The target is a bacterial transporter, possibly a single domain of it: MSQFIATIKKINSIDSLNIVEFSFCNQTLKMMSLDLSKDVQIDKKVKLSVNPSNIIIAKDFFGEISLSNQLVATINSIENGELLSSVILNIENIYFESIITVDSSKRMNLQKGDKVTMLIKASNLSIEEILND

The starting binder is a nanobody, numbered sequentially along its chain: QVQLVESGGGLVQPRGSLRLSCAASGFGPDFPYYSWYRQAPGKEREMVSTIFLIIGTINYSDSVKGRFTISRDNAKNTVYLHMNSLKPEDTAVYYCNALGSSSEPWGQGTQVTVSS

Structure prediction before any mutation:
């Protein structure tokens, strides 16, 4: 699991549906959840997680895409296995692992230093822990 | 936060074996890979071995291929470097590192000395 720390900034709820907004590296992230702990409160820091296979990479993409979380990142490294590639993304010295097929990595010609967009669907982002200092 | 602590070094005879350990302590995120590096006096730090946890790829430097084996014990959250057929040239301080680890800058490492 790729994990990182963010600060809760907004919570919008209708019945069981919650849209939580976070601040991360001066950017906004959104999480959609059908189950939210009462301890999830504005200004608390949380540890967020996302499955590496749910981190999507867009390179030289021009258009609209419905994925709520669109973050500028730089490729730090690429390791090609037999079927899968591990792509390490860097956002302000915070690192994320994206797992894609090796065919996709090669087709996109992903290289260290590439400026890309990291894409995460709001429903694929989860709170792992609420940090209560 | 999370710290990576190296252990298992020592003095060993040529052609001997050692097992180094890299233990993660504290609370923190999962790491995509673990690496062993080494630095001999007066030399630059060089990569020894890397293990990628999800894709399963293992890399070794040419100088250690066939002699060293990297492995992971998920239950103990520990990465090992099994060193066999040790040579005087393997004498160095050995360090472990993981991407996103709080062990930057490099810690104290574990000394491996191979002598006659």

All structures and outcomes here are computed predictions rather than measurements.

## Candidate 1: F52Q

F52Q replaces the binder's CDR2 residue Phe52, which rests against target Glu79 and Ser86. With this mutation, the target is predicted to find the binder a looser partner, so the starting design remains the parent. The variant has no reliably modelled pose, but a flexible, polar glutamine is probably a poor substitute for the ring's broad packing surface.

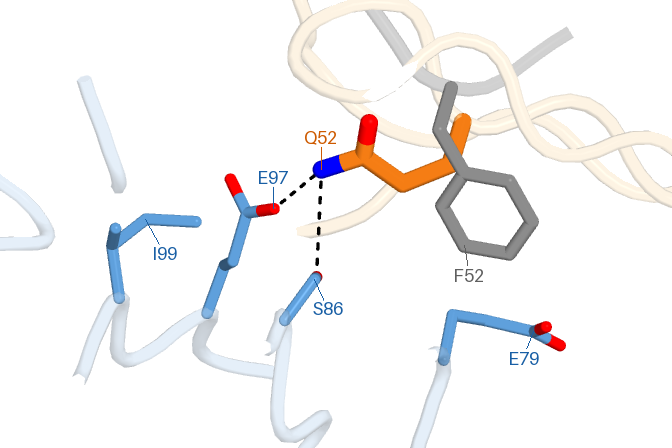
F52Q, with the old side chain in gray, the new one in orange, and target Glu79, Ser86, Glu97 and Ile99 in blue. Here and below, any dashes link polar atoms that lie close in one sampled model; only those that persist from model to model count as bonds in the text.

## Candidate 2: N59S

N59S shortens CDR2 Asn59, which hydrogen-bonds to target Glu79. The variant's predicted grip is no tighter or looser than before, and the parent stays. Ser59 makes no lasting contact with the target, which suggests that the original hydrogen bond contributes little.

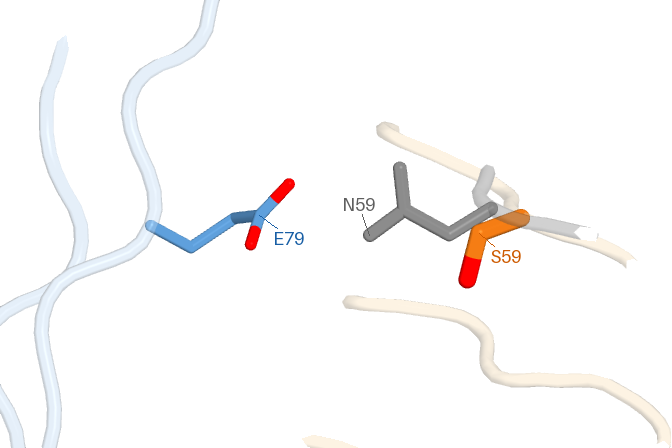
N59S, shown with target Glu79.

## Candidate 3: F27L and I54Y

F27L alters a CDR1 residue with no consistent target contact, while I54Y replaces CDR2 Ile54, which lies against target Ile99. The thing to know about this pair is that it weakens the predicted interaction, and neither mutation is kept. No dependable pose emerges. Tyrosine may be too bulky at 54, or losing Phe27 may unsettle CDR1, but this candidate cannot separate the two effects.

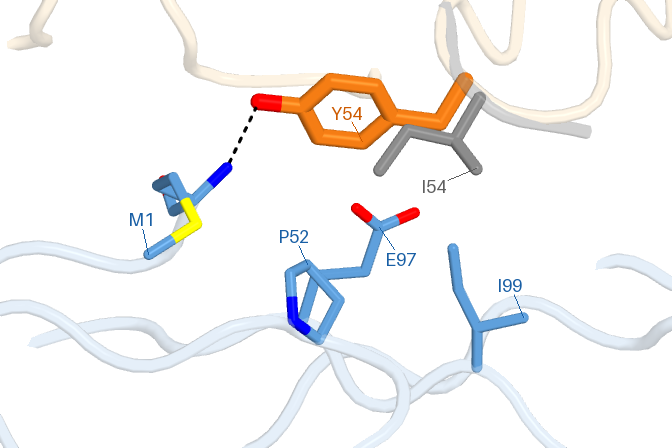
I54Y, shown with target Met1, Pro52, Glu97 and Ile99.

## Candidate 4: Y33T and T57L

Y33T replaces CDR1 Tyr33, which only grazes target Ile88, and T57L replaces CDR2 Thr57, which sits against target Glu79. The computed verdict is detrimental, so the parent is unchanged. The variant cannot be placed on the target with confidence. Removing a ring that supports the loop, or putting a larger nonpolar group beside a carboxylate, could each be responsible.

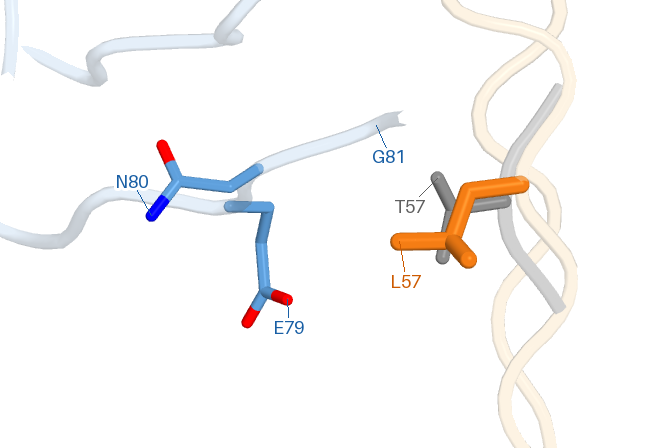
T57L, shown with target Glu79, Asn80 and Gly81.

## Candidate 5: I54V

I54V trims one carbon from the CDR2 side chain that meets target Ile99. With it, the binder is predicted to grip the target worse, and the mutation is dropped. The pose is too uncertain to assign contacts, though the shorter valine plausibly has less reach toward the target.

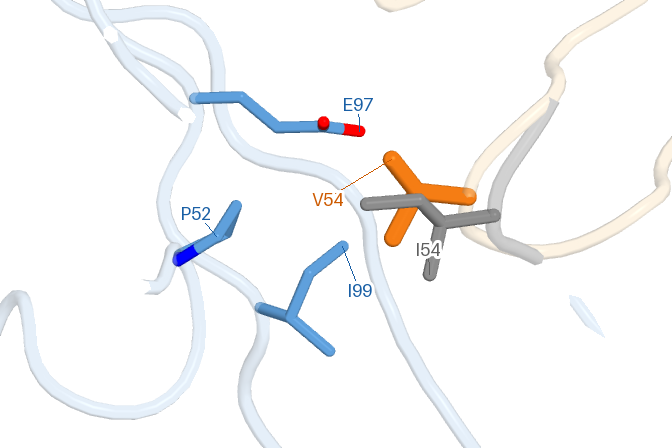
I54V laid onto the earlier design's pose, with target Pro52, Glu97 and Ile99.

## Candidate 6: I54H

I54H puts a polar ring in place of the same isoleucine, again changing what faces target Ile99. The prediction is an improvement on the parent, and this variant takes its place.

His54 keeps the contact with target Ile99 and both packs against and hydrogen-bonds to target Glu97. Elsewhere, binder Phe52 loses its contact with target Ser86. Histidine probably suits this spot because it serves two unlike neighbours, offering a ring to the isoleucine and a hydrogen-bond donor to the carboxylate.

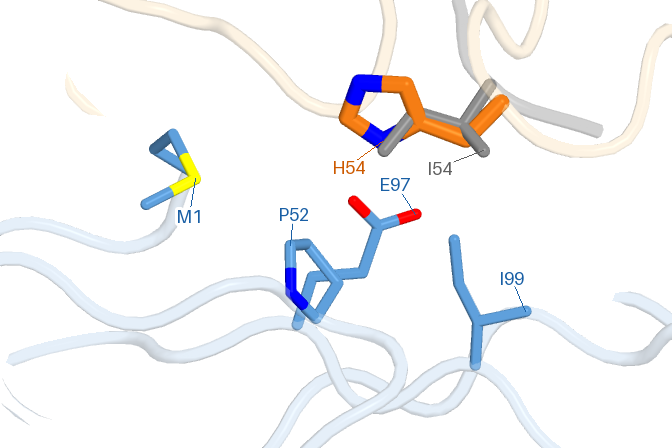
I54H, shown with target Met1, Pro52, Glu97 and Ile99.

## Candidate 7: F27L

F27L now comes alone, in a parent whose CDR1 Phe27 just brushes target Lys47. The target is expected to find this variant a far looser partner, so Phe27 stays. No trustworthy pose results, and so marginal a contact does not explain the size of the loss. Phe27 may instead help hold CDR1 in shape from within the nanobody.

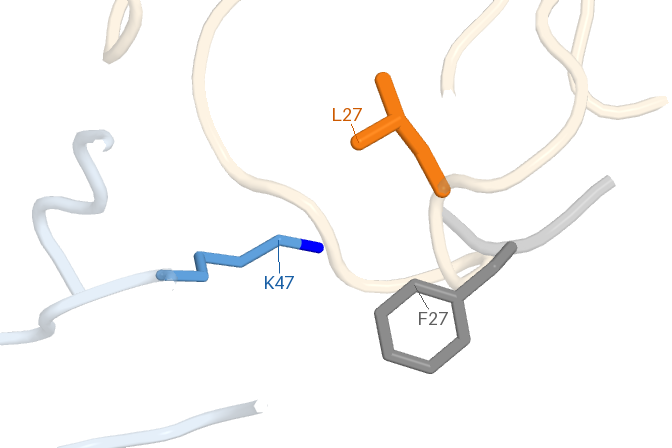
F27L, shown with target Lys47.

## Candidate 8: H54L

H54L exchanges CDR2 His54, which hydrogen-bonds to target Glu97 and lies against both it and Ile99, for an aliphatic residue. The modelled grip is far looser than before, and the parent is retained. The variant has no well-defined pose. Leucine cannot donate a side-chain hydrogen bond, which supports the inference that nonpolar packing alone serves this position less well.

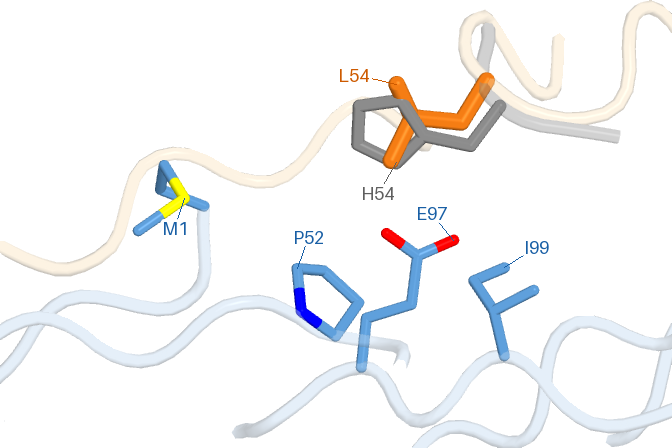
H54L, shown with target Met1, Pro52, Glu97 and Ile99.

## Candidate 9: F52L and H54Y

In CDR2, F52L removes the ring lying against target Glu79, and H54Y replaces the histidine that engages target Glu97 and Ile99. Together they greatly weaken the predicted interaction, and both are discarded. The pose is unresolved, and neither mutation can be blamed alone. Tyrosine can donate a hydrogen bond, but its greater length may misplace the donor, while leucine may cover less surface than phenylalanine.

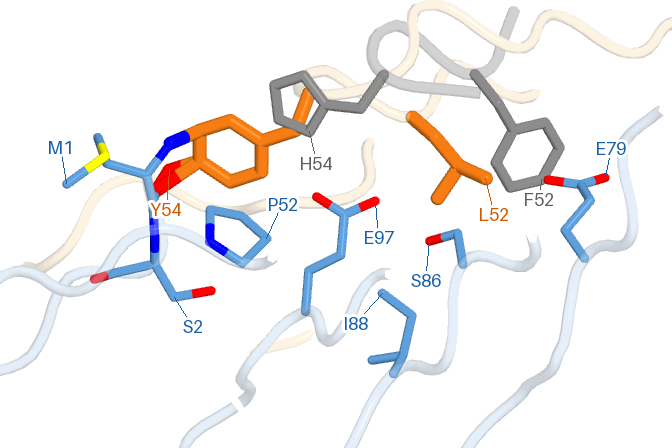
H54Y and F52L, shown with target Met1, Ser2, Pro52, Glu79, Ser86, Ile88 and Glu97.

## Candidate 10: P32F

P32F replaces CDR1 Pro32, which sits against target Ile88 and Glu97. The computed verdict is strongly beneficial, and the new parent carries both I54H and P32F.

Phe32 keeps those contacts and extends to target Ser2, Tyr95 and Phe96. Other loops gain too: binder Ile55 now meets target Ser85 and Ile99, and binder Ser101 hydrogen-bonds to the backbone of target Gln3. The large ring probably covers a partly hydrophobic patch that proline leaves open. Releasing proline's backbone constraint may also help the binder settle against the target.

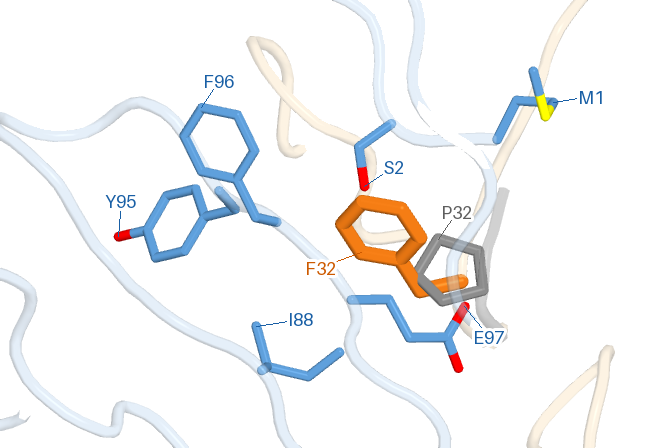
P32F, shown with target Met1, Ser2, Ile88, Tyr95, Phe96 and Glu97.

## Candidate 11: F32M and S101Y

F32M replaces the CDR1 ring covering that patch. S101Y replaces CDR3 Ser101, which rests against target Gln3, hydrogen-bonds to the backbones of target Gln3 and Tyr95, and also pairs with Tyr95 main chain to main chain. With both mutations, the binder is predicted to grip the target far worse, so neither carries forward.

Met32 loses target Ser2 but keeps its other neighbours. Tyr101 lies against target Gln3 and Phe4, retaining only the main-chain hydrogen bond. Binder Tyr33 and Leu99 gain packing against target Ile88, while binder Asp30 stops packing against target Met1. Losing the serine's hydrogen bonds, the rigid ring at 32, or both probably outweighs the added contacts.

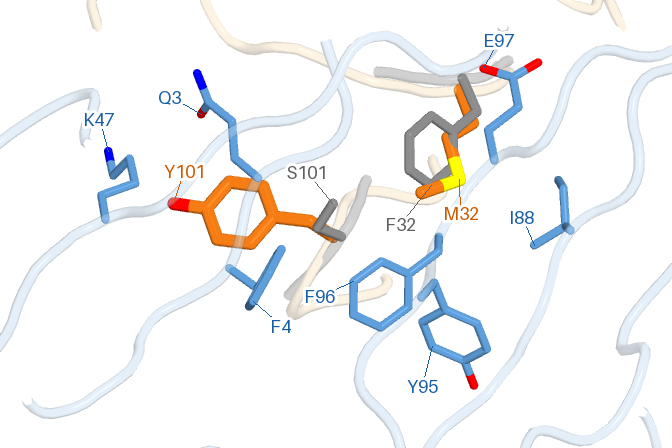
F32M and S101Y, shown with target Gln3, Phe4, Lys47, Ile88, Tyr95, Phe96 and Glu97.

## Candidate 12: G100N and S101V

In CDR3, G100N adds a side chain where Gly100 skims target Tyr95, and S101V removes the hydroxyl that bonds to the target backbone at Gln3 and Tyr95. The prediction is a large regression from the parent, which stays in place.

Asn100 still hardly meets the target. Val101 keeps the packing against Gln3 and the main-chain pairing with Tyr95, but lacks serine's other hydrogen bonds. Binder Asp30 also lets go of target Met1, and binder Phe32 of target Ser2. The missing hydroxyl is a likely cause shared with the previous candidate, although losing glycine's flexibility could matter as much.

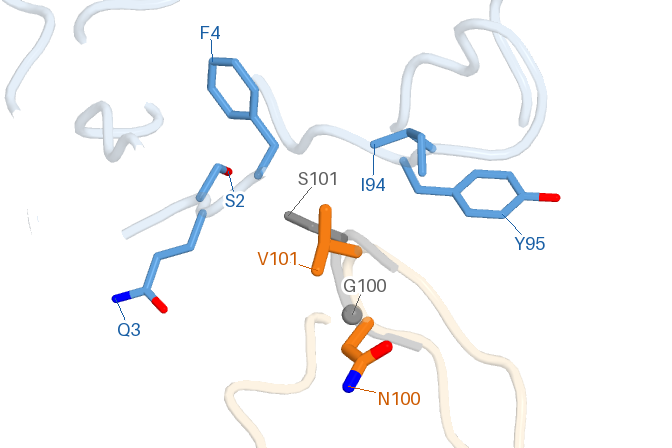
S101V and G100N, shown with target Ser2, Gln3, Phe4, Ile94 and Tyr95.

## Candidate 13: N59R and S102L

N59R puts a positive charge where CDR2 Asn59 hydrogen-bonds to target Glu79, and S102L enlarges a CDR3 serine in glancing contact with target Ile94. The target is predicted to find this binder an essentially unchanged partner, and the parent is kept.

Arg59 lies against target Glu79 and forms a salt bridge with it, Leu102 meets target Gln3 and Ile94, and binder Ser101 reaches target Ser2. These extra contacts do not explain the flat result. The cost of desolvating and ordering the longer side chains may offset them.

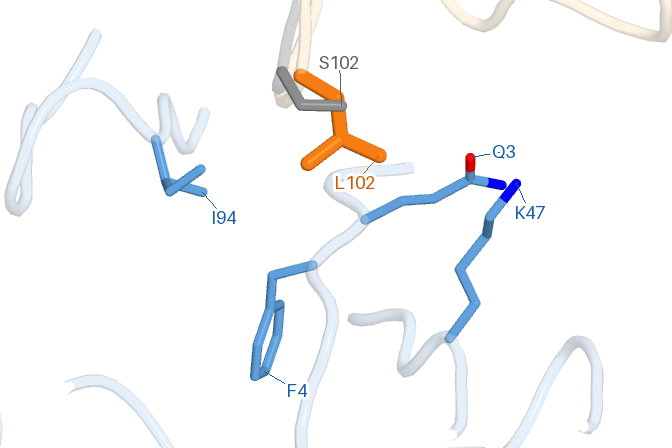
S102L, shown with target Gln3, Phe4, Lys47 and Ile94.

## Candidate 14: F52W and T57S

F52W enlarges Phe52 and T57S shrinks Thr57, two CDR2 residues that lean on target Glu79. The variant's predicted grip is tighter than before, and it becomes the parent.

Both new residues keep the Glu79 contact, and Trp52 also reaches target Ser86 and Ile88. The broader indole is a plausible source of the gain, perhaps with serine leaving it room, but neither mutation is tested alone and the credit belongs to the pair.

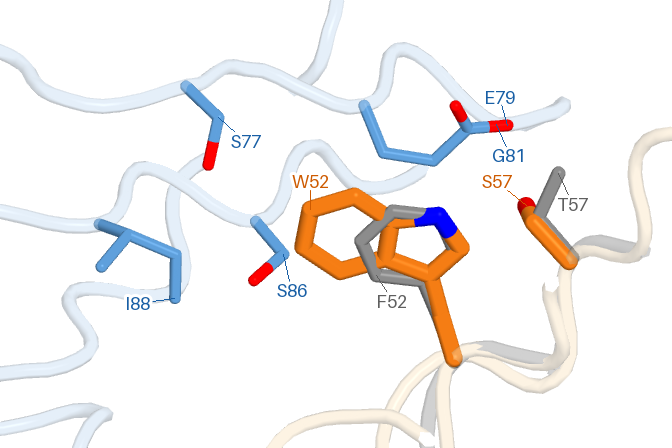
F52W and T57S, shown with target Ser77, Glu79, Gly81, Ser86 and Ile88.

## Candidate 15: N59V

N59V swaps CDR2 Asn59, still hydrogen-bonded to target Glu79, for a small nonpolar residue. With it, the binder is expected to grip the target about the same, so Asn59 stays. Val59 makes only faint contact with Glu79, and binder Asp30 loses its packing against target Met1. As with serine here, the hydrogen bond appears dispensable.

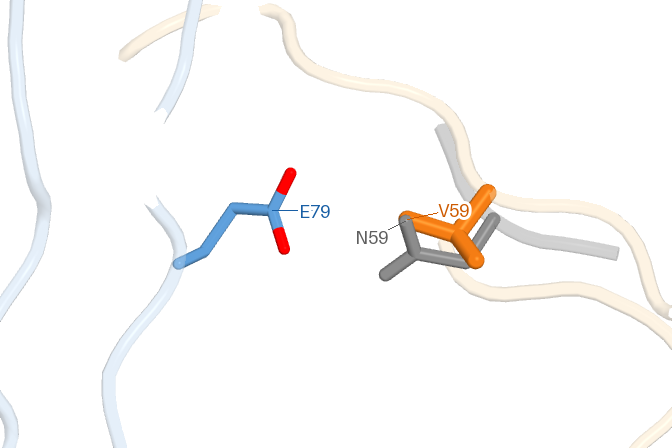
N59V, shown with target Glu79.

## The resulting design

The best design overall is candidate 14, which carries P32F, F52W, I54H and T57S. Its interface is modelled with confidence, and it is predicted to bind far better than the starting nanobody.

Its sequence is: QVQLVESGGGLVQPRGSLRLSCAASGFGPDFFYYSWYRQAPGKEREMVSTIWLHIGSINYSDSVKGRFTISRDNAKNTVYLHMNSLKPEDTAVYYCNALGSSSEPWGQGTQVTVSS

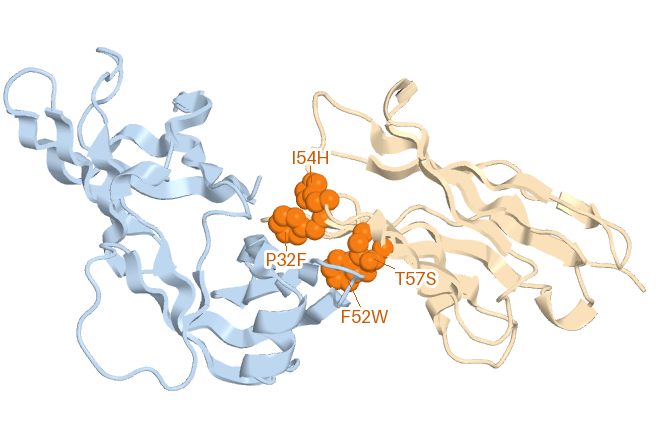
The whole final complex, with the target in pale blue, the binder in pale orange, and side chains that differ from the start as orange spheres.

## What this target wants

The predictions favor aromatic coverage of the target's strands around Ile88, together with well-placed hydrogen bonds. At binder position 32, they favor phenylalanine, spanning target Ser2, Ile88 and Tyr95 through Glu97. At 54, they favor histidine, bonded to target Glu97, over isoleucine, valine or leucine. Single mutations support both choices, whereas Trp52 and Ser57, beside target Glu79, are favored as a pair.

Several original binder residues complete the modelled interface. Ile55 supplies nonpolar packing against target Glu79, Leu84 through Ser86 and Ile99, while Leu99 meets target Tyr95 and Asp30 bonds to the backbone of target Met1. Position 101 appears to suit a small hydroxyl residue that can reach the target backbone, though that evidence comes from double mutations.

The predictions argue against glutamine at binder position 52 and against leucine at 27, despite that position's minimal target contact. Tyrosine at 54, tyrosine or valine at 101, and Y33T with T57L fare poorly in the combinations tried. Position 59 tolerates varied side chains without predicted benefit, so an added contact there, even a salt bridge, need not make a better design.